# A nanobody against RidA

The binder covers a surface made mostly of loops on the enamine deaminase RidA from Pseudorhodoplanes. All structures and outcomes here are model predictions, and experiments might show different effects.

Target sequence: MSDIKVEVLRSNAVLPANLPFPDGVRINDLVILSGQIGVKPGTLTLVEGGIEAEARQTFENLRLTLEAHGMTLTDIVRAQIMLADMSEWQRFNAVYLEFFPDAAPARSAFGANGLALGARVEIEVFAVRR

Starting nanobody: QVQLVESGGGLVQAGGSLRLSCAASGFIYGIDAMYWYRQAPGKEREWVAAILLNYPVSEYADSVKGRFTISRDNAKNTVYLQMNSLKPEDTAVYYCYVRRGRPYWGQGTQVTVSA

Numbering runs sequentially along each chain, not by an antibody scheme. Each step mutates the working design, the best so far, and is compared with it. Mutated residues belong to the binder, and the partners they touch belong to the target.

## Contacts across the three CDRs

Q: Step 1 changes glycine 30 to arginine, aspartate 32 to glutamate and tyrosine 35 to valine. Gly30 has no steady partner, Asp32 packs on Leu117 and hydrogen-bonds to its backbone, and Tyr35 bonds to Leu44's backbone. What follows?

A: The variant is expected to be a stronger binder and becomes the working design. Glu32 keeps both interactions, Arg30 stays free, and Val35 rests on Thr45. Binder Trp47 gains contact with target Thr43 and Thr45, and binder Val57 with Pro16. The smaller valine may allow closer seating, though no mutation is tested alone.

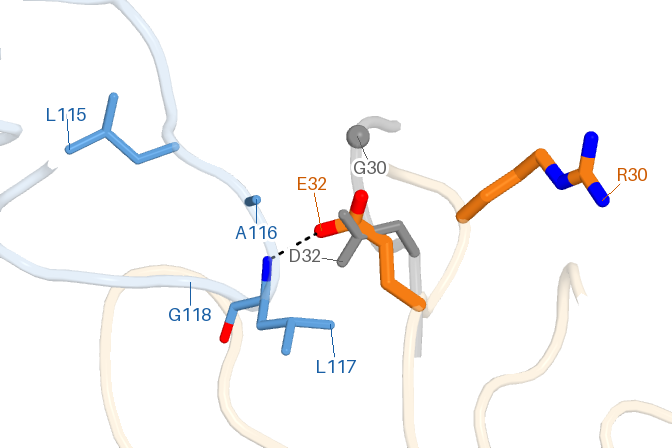
Aspartate 32 to glutamate and glycine 30 to arginine near target Leu117, with old side chains gray, new ones orange and target residues blue. Only one of the repeated predictions is pictured each time, with dashes for its possible hydrogen bonds; some don't hold up in repeat predictions, and the text doesn't count them.

Q: Step 2 changes serine 58 to tyrosine, glutamate 59 to tyrosine and arginine 99 to serine. Ser58 grazes Leu44, and Glu59 lies against Pro16, Gly42, Thr43 and Leu44. Arg99 packs on Leu46 and forms a salt bridge with Glu54, near the like-charged Arg120. How does this fare?

A: It is predicted to be very damaging, leaving no reliable binding arrangement. Serine cannot make the salt bridge, and the added rings may crowd the interface.

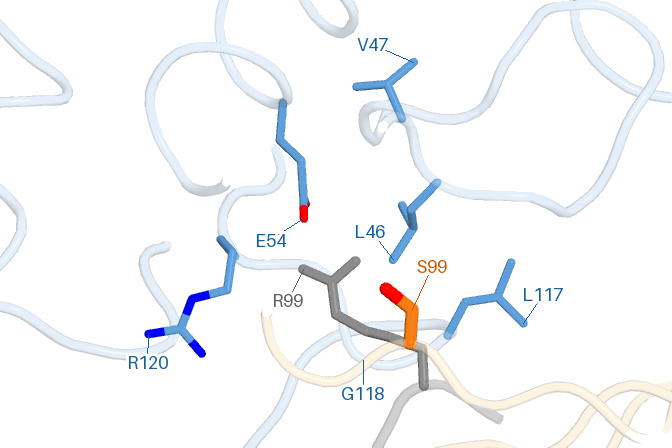
Arginine 99 to serine, with target Leu46, Glu54 and Arg120.

Q: Step 3 changes only glutamate 32, the partner of Leu117, to tyrosine. What happens?

A: This is expected to reduce affinity sharply, and the binder's placement becomes uncertain. Aspartate and glutamate both reach the Leu117 backbone, whereas a bulky ring probably cannot fit the same geometry.

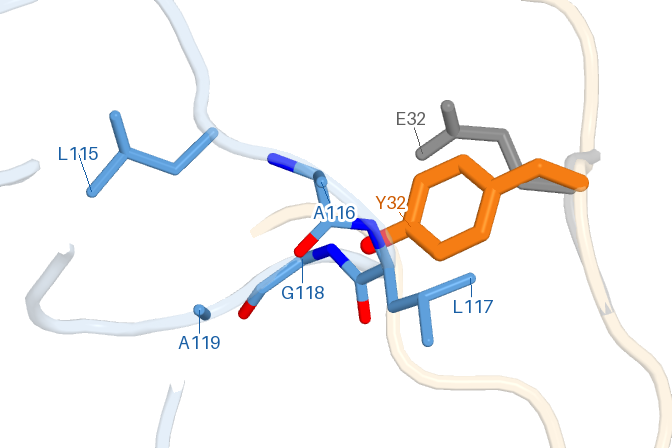
Glutamate 32 to tyrosine beside target Ala116 and Leu117.

Q: Step 4 changes glutamate 32 to asparagine, leucine 52 to phenylalanine, tyrosine 55 to aspartate and arginine 99 to isoleucine. The old residues touch, respectively, Leu117; Leu44; Leu19 and Pro20; and Leu46 and Glu54. What is the effect?

A: A much weaker binder is expected, with no dependable fit. Losing the salt bridge and placing a charge against nonpolar Pro20 are both plausible causes.

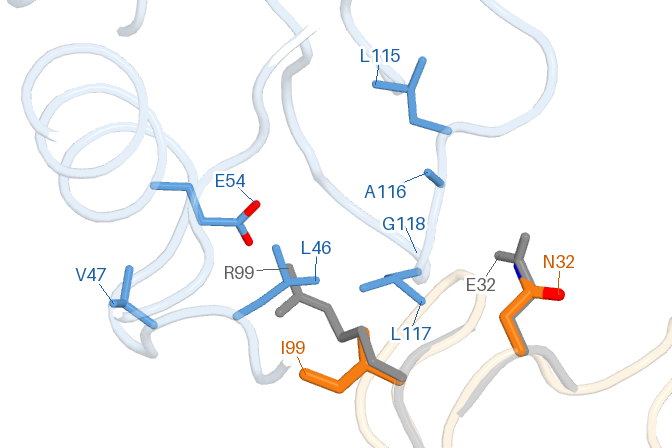
Arginine 99 to isoleucine and glutamate 32 to asparagine, with target Glu54 and Leu117.

Q: Step 5 changes glutamate 32 to phenylalanine, arginine 99 to isoleucine and glycine 101 to tyrosine. Glu32 bonds to Leu117, Arg99 pairs with Glu54, and Gly101 brushes Gly118 and Arg120. What results?

A: The set is expected to hurt badly, and no convincing complex emerges. The ring at position 32 may suffice to explain this, as in step 3.

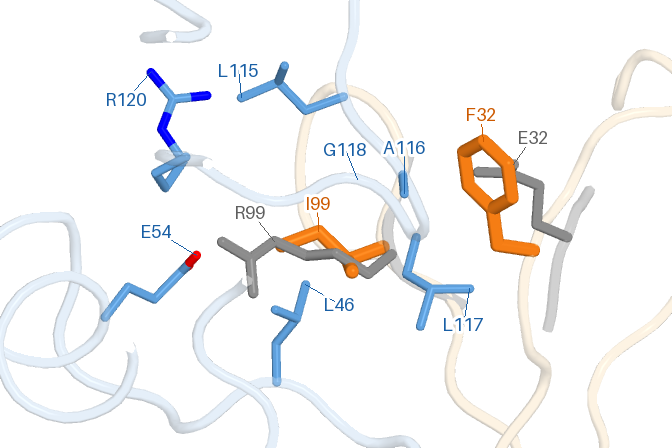
Arginine 99 to isoleucine and glutamate 32 to phenylalanine, with target Leu46, Glu54 and Leu117.

## Around CDR2 and target Leu44

Q: Step 6 changes alanine 50 to valine, glutamate 59 to leucine and arginine 100 to methionine. Ala50 skims Thr43 through Thr45, Glu59 covers Pro16 and Gly42 through Leu44, and Arg100 grazes Gly118. How does it compare?

A: It is expected to enhance affinity, so all three mutations carry forward. Val50 still only skims the loop, Leu59 keeps the packing except on Gly42, and Met100 has no steady partner. Binder Val57 loses Pro16 and Leu44. These contacts do not explain the gain, but suggest that position 59 needs no charge.

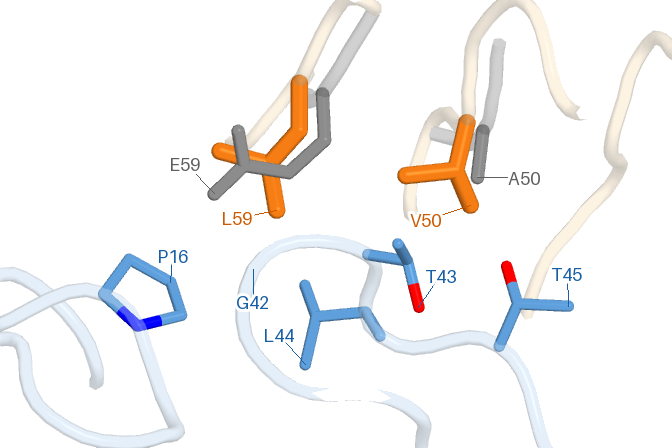
Glutamate 59 to leucine and alanine 50 to valine, with target Pro16, Thr43 and Leu44.

Q: Step 7 changes glutamate 32 to valine, tyrosine 55 to phenylalanine, leucine 59 to tyrosine and arginine 99 to methionine. Glu32 holds Leu117, and Tyr55 packs on Leu19 and Pro20 while bonding to Asn18's backbone. Leu59 covers Pro16, Thr43 and Leu44, and Arg99 meets Leu46, Gly118 and Glu54. What follows?

A: A large loss of affinity is predicted, without a trustworthy docking position. The new side chains at 32, 55 and 99 all lack the old polar groups, which may explain it.

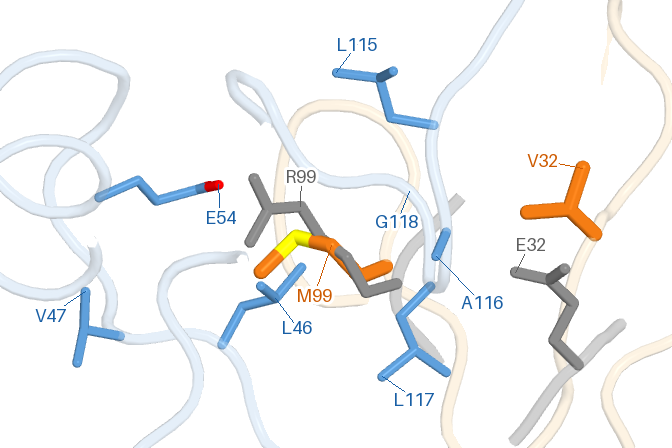
Arginine 99 to methionine and glutamate 32 to valine, with target Glu54 and Leu117.

Q: Step 8 changes tyrosine 29 to glutamine, valine 50 to alanine, leucine 59 to glutamate and methionine 100 to serine. Tyr29 and Met100 lack steady partners, Val50 skims Thr43 through Thr45, and Leu59 packs on Pro16, Thr43 and Leu44. What happens?

A: The combination is predicted to be advantageous and becomes the working design. Glu59 regains Gly42, Ala50 touches lightly, and binder Val57 packs on Pro16, Leu19 and Leu44. Only Gln29 and Ser100 distinguish this design from step 1's, and neither makes steady contact, so their influence may be indirect.

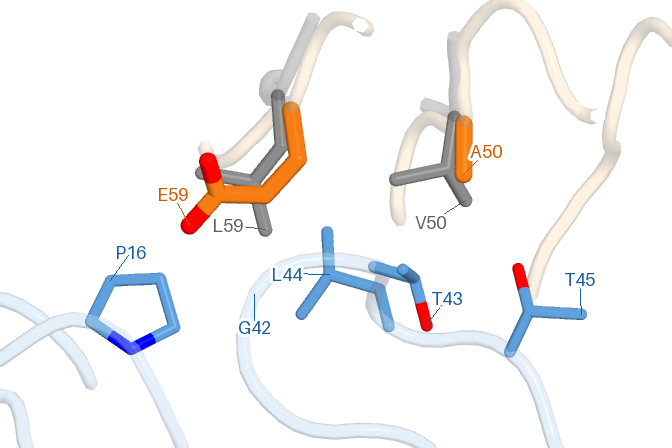
Leucine 59 to glutamate and valine 50 to alanine, with target Pro16, Gly42 and Leu44.

Q: Step 9 changes only leucine 52, which packs on Leu44, to phenylalanine. What is the effect?

A: This is expected to hurt greatly, and the model cannot place the binder with confidence. Both side chains are hydrophobic, so the ring's size and shape are the likely problem.

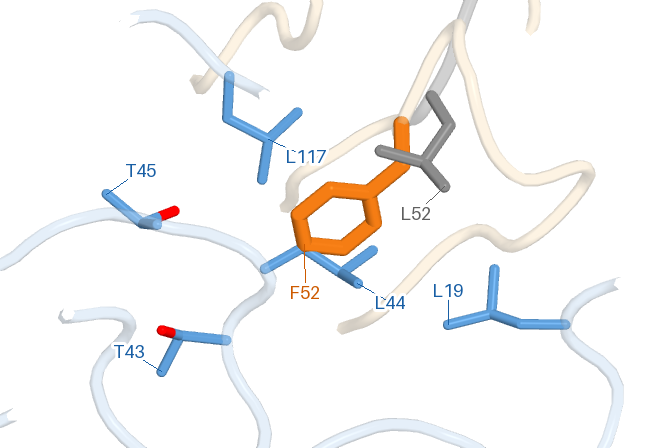
Leucine 52 to phenylalanine, with target Leu19, Leu44 and Leu117.

Q: Step 10 changes leucine 52 to glutamine, tyrosine 55 to asparagine, valine 57 to isoleucine and tyrosine 97 to tryptophan. Leu52 touches Leu44, Tyr55 touches Pro20, Val57 covers Pro16, Leu19 and Leu44, and Tyr97 hydrogen-bonds to Glu48. How does this fare?

A: The variant is expected to be a far weaker binder, with no settled orientation. Polar amides probably suit the greasy Leu44 and Pro20 poorly, though the other mutations may contribute.

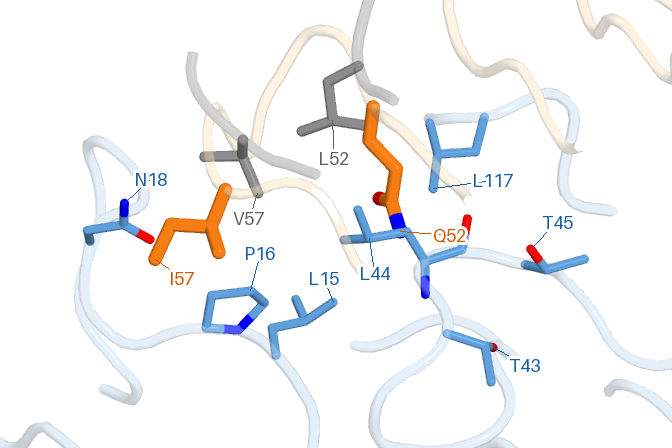
Valine 57 to isoleucine and leucine 52 to glutamine, with target Pro16 and Leu44.

Q: Step 11 changes tyrosine 55 to phenylalanine, serine 58 to glutamate, tyrosine 97 to phenylalanine and arginine 99 to serine. Tyr55 rests on Pro20, Ser58 grazes Leu44, and Tyr97 bonds to Glu48. Arg99 packs on Leu46 and bonds to Glu54 and Gly118's backbone. What results?

A: Predicted affinity falls steeply, and no credible complex remains. Giving up the bonds to both target glutamates is a likely cause.

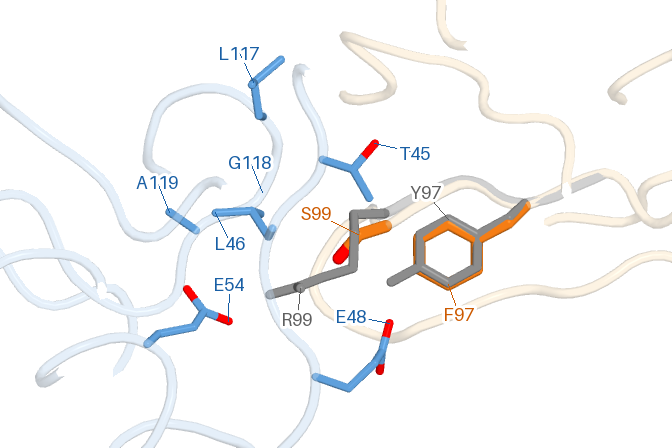
Arginine 99 to serine and tyrosine 97 to phenylalanine, with target Glu48, Glu54 and Gly118.

## The rim and the centre of the interface

Q: Step 12 changes only glycine 101, whose backbone hydrogen-bonds to Arg120, to arginine. What follows?

A: The mutation is expected to help and joins the working design. In place of the Arg120 bond, Arg101 hydrogen-bonds to Asn113, including its backbone, while binder Ala50 now packs on Leu44. Arginine's length probably brings its hydrogen-bond donors within reach of this polar spot.

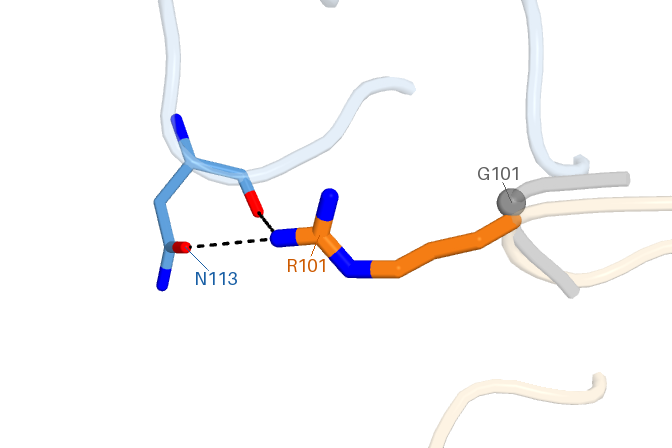
Glycine 101 to arginine beside target Asn113.

Q: Step 13 changes alanine 50 to asparagine, leucine 52 to isoleucine and glutamate 59 to lysine. All three old residues pack on Leu44, and Glu59 also covers Pro16, Gly42 and Thr43. How does it compare?

A: It is predicted to be severely damaging, leaving the binding mode unresolved. Altering polarity, branching and charge together probably disrupts the fit around Leu44.

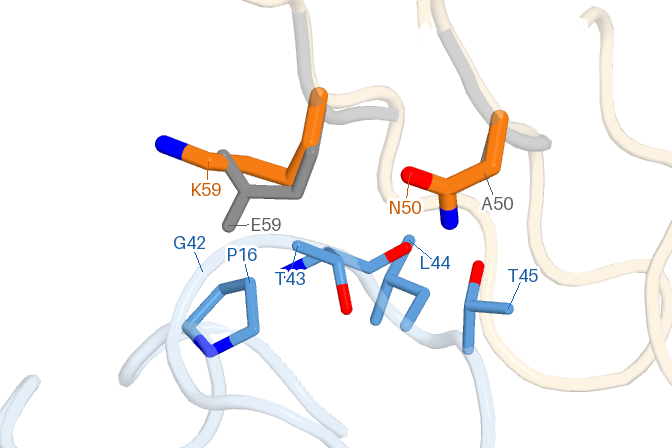
Glutamate 59 to lysine and alanine 50 to asparagine, with target Pro16, Thr43 and Leu44.

Q: Step 14 changes leucine 52 to phenylalanine, serine 58 to alanine, tyrosine 97 to leucine and serine 100 to arginine. Leu52 packs on Leu44, while the others lightly touch Leu44, Thr45 and Gly118, respectively. What happens?

A: The set is expected to reduce affinity greatly, with no reliable placement. Phe52 does this alone in step 9, so little can be learned about the rest.

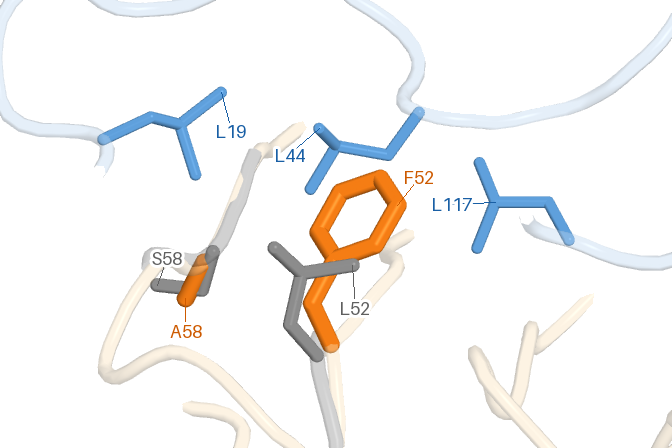
Leucine 52 to phenylalanine and serine 58 to alanine, with target Leu19 and Leu44.

Q: Step 15 changes only arginine 30, now hydrogen-bonded to Asn113's backbone, to tyrosine. What is the effect?

A: It is predicted to be tolerated, with about the same affinity, and the working design keeps Arg30. Tyr30 has no steady partner, and binder Ala50 loses its packing on Leu44. Both lost contacts appear dispensable.

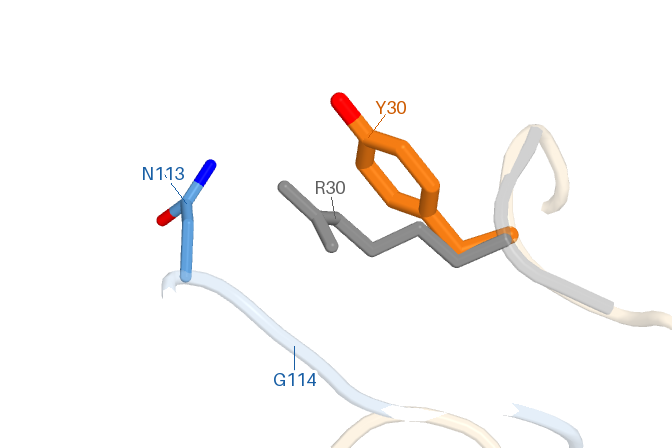
Arginine 30 to tyrosine near target Asn113 and Gly114.

## The whole interface

The best design comes from step 12 and is expected to be a far stronger binder than the start. It carries Gln29, Arg30, Glu32, Val35, Ser100 and Arg101.

Final nanobody: QVQLVESGGGLVQAGGSLRLSCAASGFIQRIEAMVWYRQAPGKEREWVAAILLNYPVSEYADSVKGRFTISRDNAKNTVYLQMNSLKPEDTAVYYCYVRSRRPYWGQGTQVTVSA

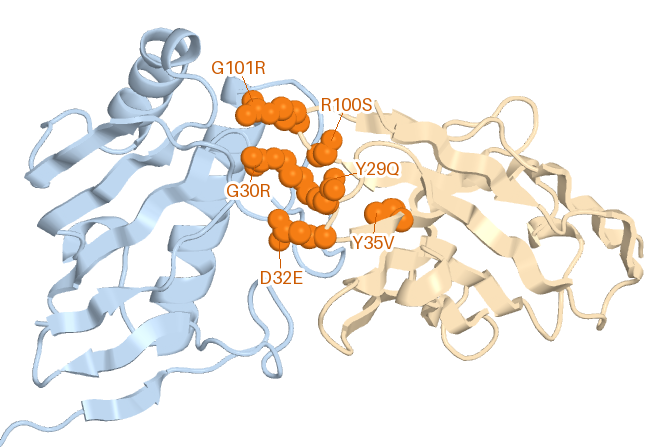
The final complex, with the target pale blue, the binder pale orange and side chains that differ from the start as orange spheres.

The predictions favor close packing around target Leu44, Pro16 and Pro20, supplied by binder Leu52, Val57, Tyr55 and a small residue at 50, with Trp47 against target Thr43 and Thr45. Binder position 59 accepts glutamate or leucine. Polar anchors complete the fit: an acidic residue at binder 32 for the target's Leu117 backbone, binder Arg99 for target Glu54, and binder Arg101 for target Asn113. Binder positions 30 and 100 are more forgiving.

The clearest things to avoid are tyrosine at 32 and phenylalanine at 52, each predicted to be very damaging alone. Every variant replacing binder Arg99 or Tyr55 also fares badly, though always alongside other mutations, so the case for keeping them is less certain.